Substitutions in a nanobody aimed at Holliday junction resolvase

The target is Holliday junction resolvase, or possibly one domain of it: MKVFLVIDGEPVGKERPRFNLATKRTYTPQKTKDYEELIKWLYQSKVRHYFTGYIKMTLRCYYSIAKSNSKKIKEQKRNNVLRPNKKPDIDNVVKIIADSLNEIAYKDDTQIVEVVASKYYSDKPRVEVILEDVI

The starting nanobody, numbered sequentially like the target rather than by an antibody scheme: EVQLVESGGGLVQAGGSLRLSCAASGFDFSDYFFTWYRQAPGKEREWVAAINDEGSTPYADSVKGRFTISRDNSKNTVYLQMNSLKPEDTAVYYCNVFGVGYDDPLPSYWGQGTQVTVSS

The two are predicted to dock like this:
């Protein structure tokens, strides 16, 4: 089984819980919580598949092209001559996607035995997620 | 050809209301999911609200209770009703359509955006 999911908007990475010195508590930034909620909702709304075995996850992460870039730089980014060297780090994008789909697409992201992830620029920032059985 | 056209933006005082519209053409509207995103100057686009083909409507926490997303399949239009507007809601608002599937998902599409400005 192979499943596609597209999360539109700039890639978001799993941030470490922040510590509030005044309250002595850890917390997760709201941007991260909103993104996780969207991922869960997207999967639950359209995808009717639950993975019970080994999983391969493929991510294609598309970062926005700054409006202030020159025409030459924008074209180099569109053609993938230039690749994103900026936050979020790709491992944090993998982490937020994998964590968000626990008990949604699979029981536990420990079932993911293979990950392929790539950073690109695009005029259409998004994260493309592919989940497939490994047999 | 897929097209999304946002309208209804403008200047409004804090506490006021606006209704954004997203008119869609070039696809079977009833089969798709829609989102509203916004982008303030110097910030990244952030998700605001979404609606699926069954009327499920999640919201970002910052807009819950103030914004309502809806769709009218007979008019091929998605709406965002924005109440109790705050200066921090100032942004360009984008409508987006996306598909989720098994093998060949429809590519996502964005509108051009509509400016919302909330004065204090």
């Amino acid at each position: 089984m192979k499943v596609f999911l597209v999360i539109d908007g700039e890639p978001v990475g799993k941030e470490r819980p922040r510590f509030n010195l005044a309250t002595k508590r850890t917390y997760t930034p709201q941007k991260t919580k909103d993104y996780e909620e969207l991922i869960k909702w997207l999967y639950q709304s359209k995808v009717r598949h639950y993975f019970t075995g080994y999983i391969k996850m493929t991510l294609r992460c598309y970062y926005s092209i700054a409006k202030s870039n020159s025409k030459k730089i924008k074209e180099q980014k569109r053609n993938n001559v230039l690749r994103p060297n900026k936050k979020p780090d790709i491992d944090n994008v993998v982490k937020i996607i994998a964590d968000s789909l626990n008990e949604i697409a699979y029981k536990d992201d420990t079932q993911i035995v293979e990950v392929v992830a790539s950073k690109y620029y695009s005029d259409k920032p998004r994260v493309e997620v592919i989940l497939e059985d490994v047999i | 050809e897929v097209q999304l056209v946002e309208s209804g933006g403008g200047l409004v005082q804090a506490g006021g209301s606006l209704r954004l519209s997203c008119a869609a053409s070039g696809f079977d509207f009833s089969d798709y999911f829609f989102t509203w995103y916004r982008q303030a100057p110097g910030k990244e686009r952030e998700w605001v609200a979404a609606i699926n083909d069954e009327g499920s409507t999640p919201y970002a926490d910052s807009v819950k209770g103030r914004f309502t997303i809806s769709r009218d399949n007979s008019k091929n239009t998605v709406y965002l009703q924005m109440n109790s507007l705050k200066p921090e809601d100032t942004a360009v608002y984008y409508c987006n359509v996306f598909g989720v599937g098994y093998d060949d998902p429809l590519p996502s599409y964005w509108g051009q955006g509509t400016q919302v400005t909330v004065s204090s």

All structures and outcomes here, whether gains, losses or ties, are computational predictions rather than measurements.

Trial 1. V100F+Y102R changed the binder's CDR3, where Val100 lay against the target's Leu5 and Lys46, and Tyr102 touched Val3 and hydrogen-bonded to the backbone of Arg48. The pair was predicted to be tolerated, with no real change, so the starting design remained the current lead. Phe100 kept Lys46 but lost Leu5, and Arg102 found no lasting partner. The contacts did not explain why these losses cost so little.

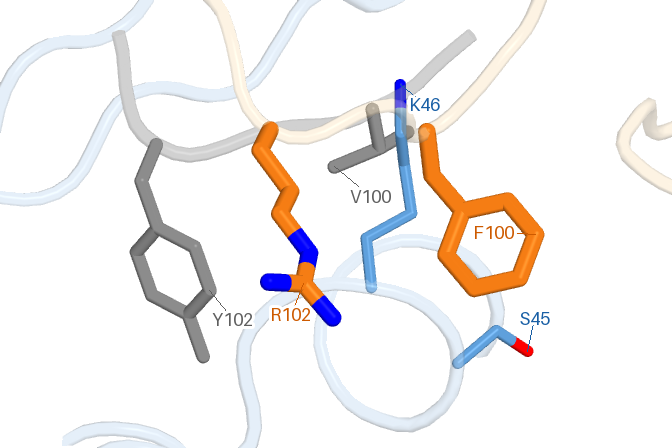
V100F+Y102R near the target's Ser45 and Lys46, with the old binder laid onto the new pose, old side chains in gray, new ones in orange and target residues in blue. In every panel, a dashed line is a polar contact in that particular model; the text counts only contacts that most of the models share.

Trial 2. In F33H+D103G, the CDR1 residue Phe33 had rested on the target's helical Trp41, Ser45 and Lys46, while Asp103 in CDR3 only grazed Lys2 and Phe4. This variant was predicted to bind more tightly and became the current lead. His33 touched just Lys46, but Gly103 made a backbone hydrogen bond with Lys2. The binder's Gly99 also paired with the target's Val6 backbone, Val100 reached Leu42, and Asp104 formed a salt bridge with Lys2. Glycine's flexibility may have let CDR3 settle along the target's first strand, though neither substitution was tested alone.

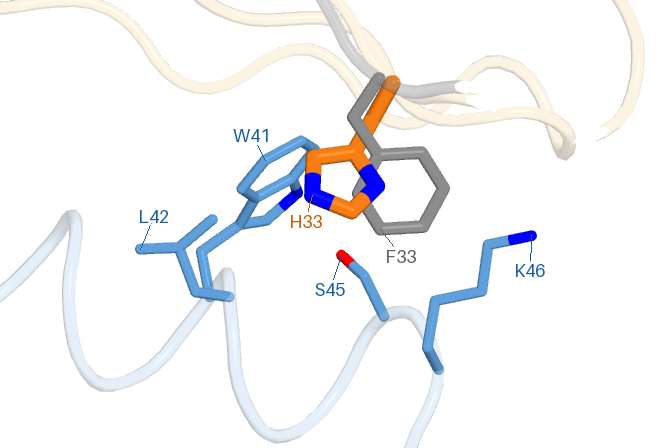
F33H with the target's Trp41, Leu42, Ser45 and Lys46.

Trial 3. N52S+G103D shortened Asn52 in CDR2, which touched the target's Trp41 and hydrogen-bonded to Ser45, and reverted Gly103, the backbone partner of Lys2. Binding was predicted to be weaker, and both substitutions were dropped. The variant had no reliable pose to inspect. Restoring aspartate may have disturbed the backbone pairing, but the serine's share could not be separated.

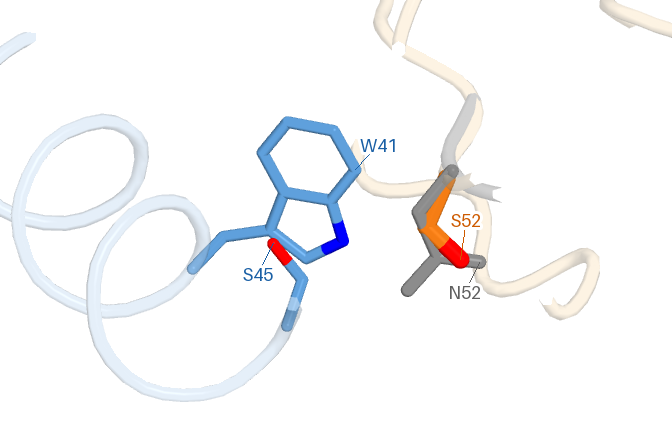
N52S with the target's Trp41 and Ser45.

Trial 4. D31Y+S108D replaced Asp31 in CDR1, whose backbone hydrogen-bonded to the target's Lys46, and Ser108 in CDR3, which hydrogen-bonded to Asp8. The combination was predicted to be highly damaging and was discarded. No dependable complex emerged. An aspartate facing the target's Asp8 would put negative charges together, a plausible cause, although the bulky tyrosine might also have contributed.

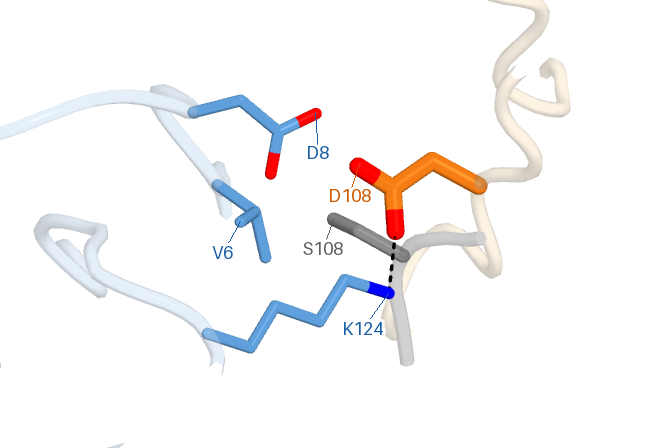
S108D with the target's Val6, Asp8 and Lys124.

Trial 5. G99A+S108T added a methyl group to each of two CDR3 residues: Gly99, paired with the target's Val6 backbone, and Ser108, bonded to Asp8. The change was predicted to be advantageous, and both substitutions were carried forward. The hydrogen bonds survived, while Ala99 now pressed against Phe4 and Val6, and Thr108 against Val6 and Asp8. Small nonpolar additions probably covered the strand's hydrophobic face more fully, outweighing a lost salt bridge between the binder's Asp53 and the target's Lys46.

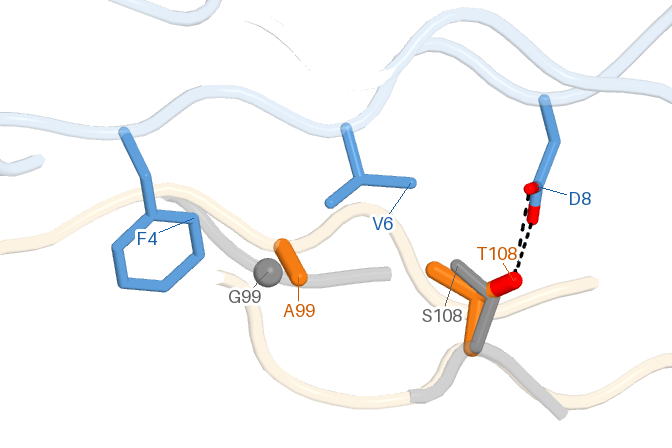
G99A+S108T with the target's Phe4, Val6 and Asp8.

Trial 6. N52Y put an aromatic ring in place of the binder's Asn52, which lay against the target's Trp41 and hydrogen-bonded to Ser45. The variant was predicted to bind far more weakly, leaving the current lead in place. It could not be positioned with confidence. Since this was the only substitution, the tyrosine was responsible, perhaps because its rigid ring could not fit beside the helix.

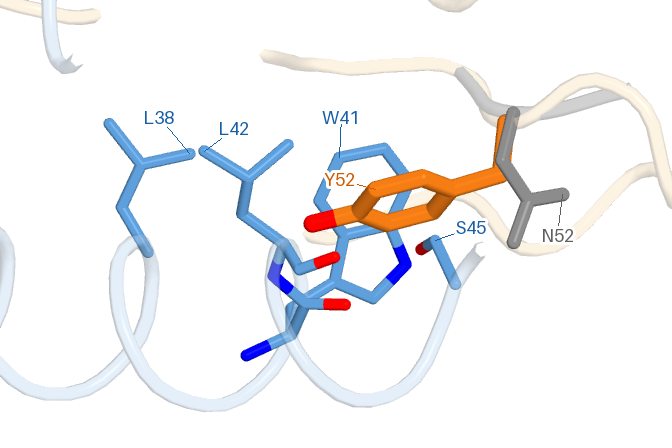
N52Y laid onto the earlier design's pose, with the target's Leu38, Trp41, Leu42 and Ser45.

Trial 7. N52S+A99G trimmed the binder's Asn52, still touching the target's Trp41 and Ser45, and Ala99, which covered Phe4 and Val6. The prediction was for weaker binding, so neither was kept. Ser52 retained Trp41, and the binder's His33 took over the hydrogen bond to Ser45. Gly99 preserved its backbone bond but lost the side-chain packing, and the binder's Glu54 lost a salt bridge with the target's Arg48. With the Ser45 bond replaced, the missing alanine methyl seemed the likelier cause.

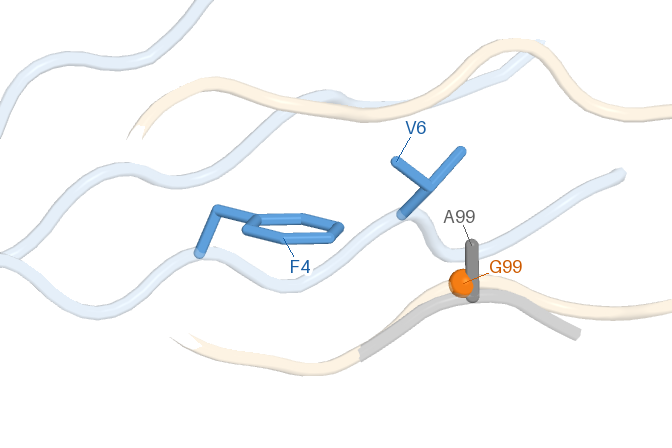
A99G with the target's Phe4 and Val6.

Trial 8. P58G removed the ring of a CDR2 proline that sat against the target's Trp41. Tighter binding was predicted, and this became the current lead. Gly58 scarcely reached Trp41, but its surroundings shifted. The binder's Trp47 gained contact with Glu37, Asp53 recovered its salt bridge to Lys46, and Asn52 switched its hydrogen bond to the backbone of Ser45. The Glu54 salt bridge and a bond from the binder's Ser56 to Trp41 disappeared. A more flexible CDR2 may have seated the binder better on the helix.

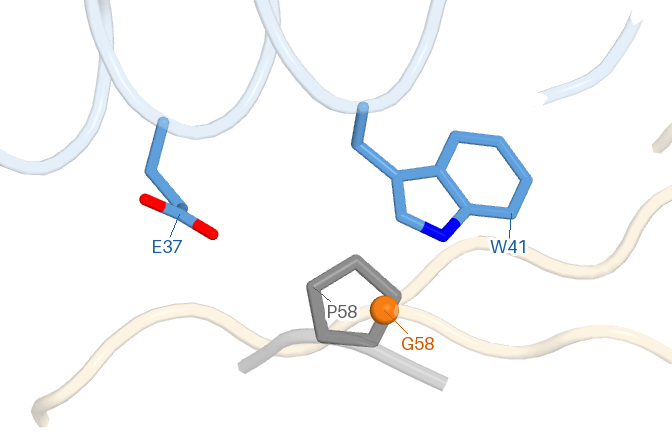
P58G with the target's Glu37 and Trp41.

Trial 9. F98L+Y102Q exchanged two CDR3 aromatics. Phe98 lay on the target's Trp41 and Leu42, while Tyr102 touched Met1, Val3 and Val47 and hydrogen-bonded to the backbones of Arg48 and His49. Together they were predicted to be severely damaging and were set aside. Leu98 kept the same partners, whereas Gln102 held only Met1. The binder's Val100 also came away from Leu42 and Lys46, and Asn52 lost its bond to Ser45. These changes pointed mainly to the loss of tyrosine, without proving it.

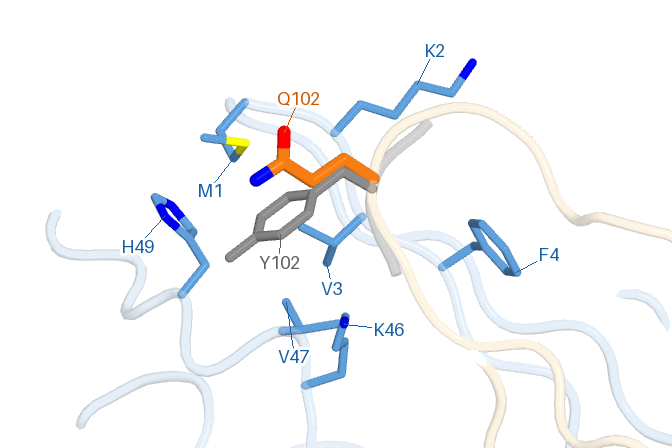
Y102Q with the target's Met1, Val3, Val47, His49 and nearby residues.

Trial 10. V100F+G101W enlarged neighbors in CDR3: Val100, nestled among the target's Leu5, Leu42 and Lys46, and Gly101, paired with the backbone of Phe4. This design was predicted to bind much more weakly and was not retained. No trustworthy pose was found. Phe100 had been tolerated in trial 1, albeit in a different background, so suspicion fell more on the tryptophan, which may have obstructed the close approach of the backbones.

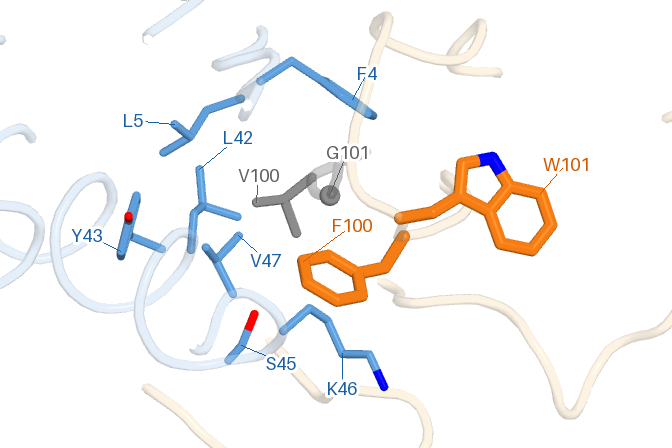
V100F+G101W laid onto the earlier design's pose, with the target's Phe4, Leu5, Leu42, Lys46 and nearby residues.

Trial 11. N52S+F98T shrank two binder residues that touched the target's Trp41. Asn52 also bonded to the Ser45 backbone, and Phe98 also lay on Leu42. The pair was predicted to be advantageous and gave the new current lead. Ser52 stayed on Trp41 and Thr98 only brushed Leu42, while the binder's His33 now packed against Trp41 and hydrogen-bonded to Ser45. The smaller side chains perhaps made room for the histidine. The result also suggested that the partner substitutions, rather than N52S, lay behind the setbacks in trials 3 and 7.

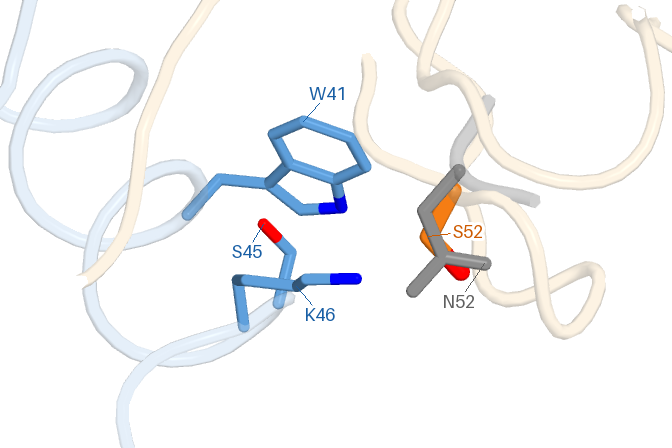
N52S with the target's Trp41, Ser45 and Lys46.

Trial 12. Y102F removed only the hydroxyl of the binder's Tyr102, which touched the target's Met1, Val3 and Val47 and bonded to the Arg48 and His49 backbones. The variant was predicted to bind more weakly, so tyrosine stayed. Phe102 preserved the hydrophobic contacts but none of the hydrogen bonds. This clean comparison suggested that the hydroxyl helped fasten CDR3 to the target's loop.

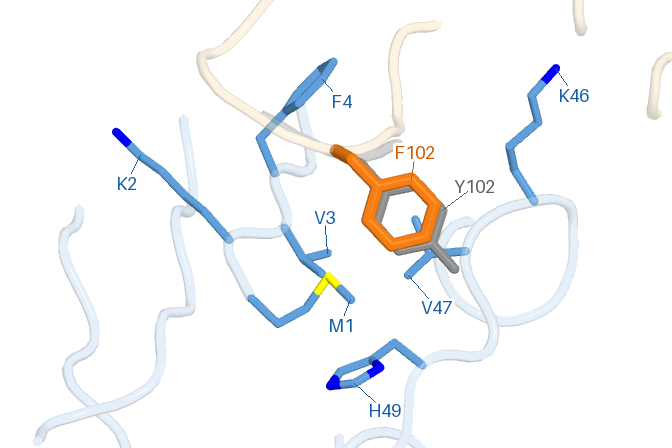
Y102F with the target's Met1, Val3, Val47, His49 and nearby residues.

Trial 13. S52G+G101E altered the binder's Ser52, resting on the target's Trp41, and Gly101, the backbone partner of Phe4. A large drop in binding was predicted, and the current lead stood. The pose was too uncertain to interpret. As in trial 10, a side chain at 101 may have blocked pairing with the strand, though losing the serine could have mattered too.

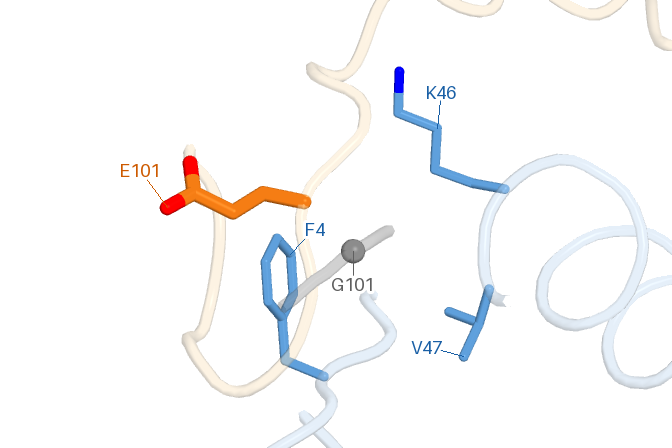
G101E laid onto the earlier design's pose, with the target's Phe4, Lys46 and Val47.

Trial 14. Y102S+L106I replaced Tyr102, which bridged the target's Met1 and Val3 and its loop from Val47 to His49, and Leu106, a CDR3 residue lying on Phe4. The pair was predicted to be very damaging and went no further. Ile106 still touched Phe4, but Ser102 only skimmed the start of the target chain. The binder's His33 gained a bond to the Ser45 backbone, and Glu54 regained Arg48. Neither evidently made up for a serine that was probably too short to reach the loop.

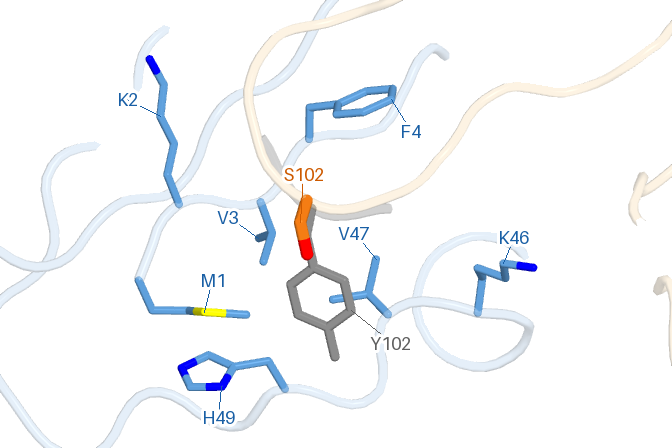
Y102S with the target's Met1, Val3, Val47, His49 and nearby residues.

Trial 15. V100I+T108H lengthened the binder's Val100, which touched the target's Leu5, Leu42 and Lys46, and replaced Thr108, which lay on Val6 and bonded to Asp8. Far weaker binding was predicted, and both were rejected. There was no convincing pose. Histidine may have been unable to mimic threonine's compact fit, or isoleucine may have crowded its site, and the trial could not distinguish these.

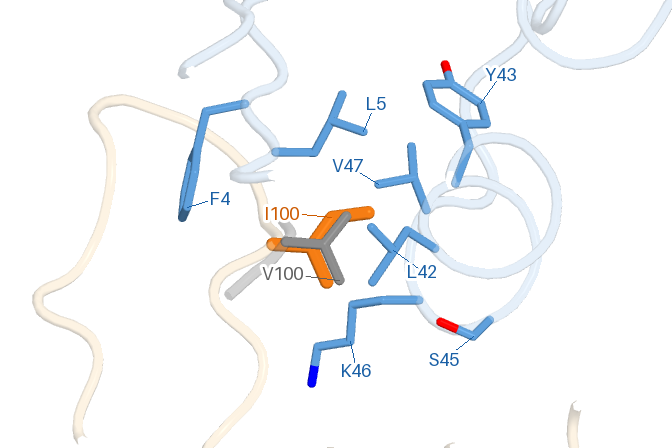
V100I with the target's Phe4, Leu5, Leu42, Lys46 and nearby residues.

Trial 16. S52R+P105L changed the binder's Ser52, beside the target's Trp41, and Pro105 in CDR3, which sat on Phe4, Glu128 and Ile130. The variant was predicted to bind much more weakly and was not adopted. Arg52 hydrogen-bonded to Ser45 and the Trp41 backbone, but the binder's His33 lost its bond to Ser45, Thr57 its bond to Trp41, and Asp53 its salt bridge to Lys46. Leu105 no longer reached Ile130. Despite some added packing elsewhere, arginine may have displaced useful contacts, while removing proline may have loosened CDR3.

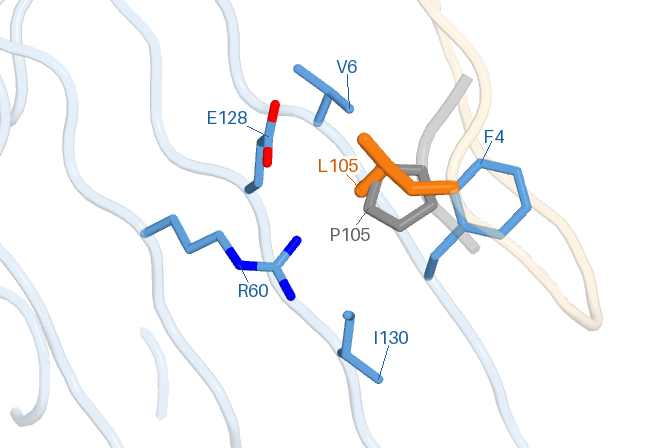
P105L with the target's Phe4, Val6, Arg60, Glu128 and Ile130.

The best design was the one from trial 11, carrying F33H+N52S+P58G+F98T+G99A+D103G+S108T. It had a confidently modelled interface and was predicted to bind far more tightly than the starting nanobody.

Its sequence was: EVQLVESGGGLVQAGGSLRLSCAASGFDFSDYHFTWYRQAPGKEREWVAAISDEGSTGYADSVKGRFTISRDNSKNTVYLQMNSLKPEDTAVYYCNVTAVGYGDPLPTYWGQGTQVTVSS

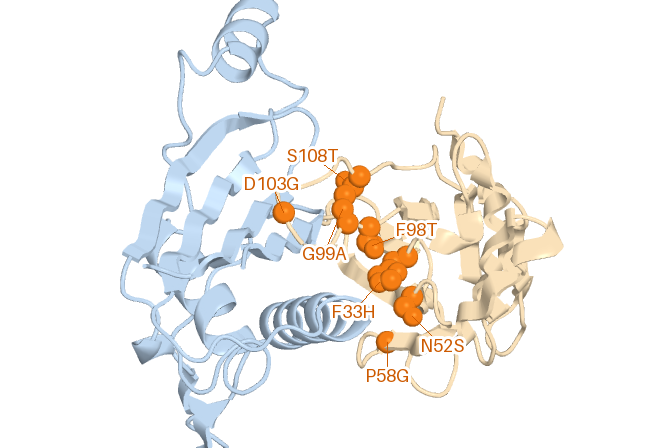
The whole final complex, with the target in pale blue, the binder in pale orange and side chains that differ from the start as orange spheres.

For this target, the predictions favor a CDR3 that pairs its backbone with the strand at Lys2, Phe4 and Val6, using alanine at binder position 99 and glycine at 101 and 103. Val100 fits between strand and helix, Pro105 and Leu106 cover the target's Phe4, and Asp104 meets Lys2. Position 102 favors tyrosine, with its ring on hydrophobic residues and its hydroxyl reaching the loop backbone. Position 108 favors a small hydroxyl-bearing residue such as threonine beside the target's Asp8, which the framework's Tyr37 and Trp110 also contact.

Along the target's helix, the predictions favor compact residues at binder positions 52, 58 and 98, with His33 against Trp41 and Ser45, Asp53 opposite Lys46, and Trp47 on Asp34, Glu37 and Leu38. They argue against tyrosine at 52 and against removing the hydroxyl at 102. More tentatively, because these changes came in pairs, they also disfavor arginine at 52, large side chains at 101, and aspartate or histidine at 108.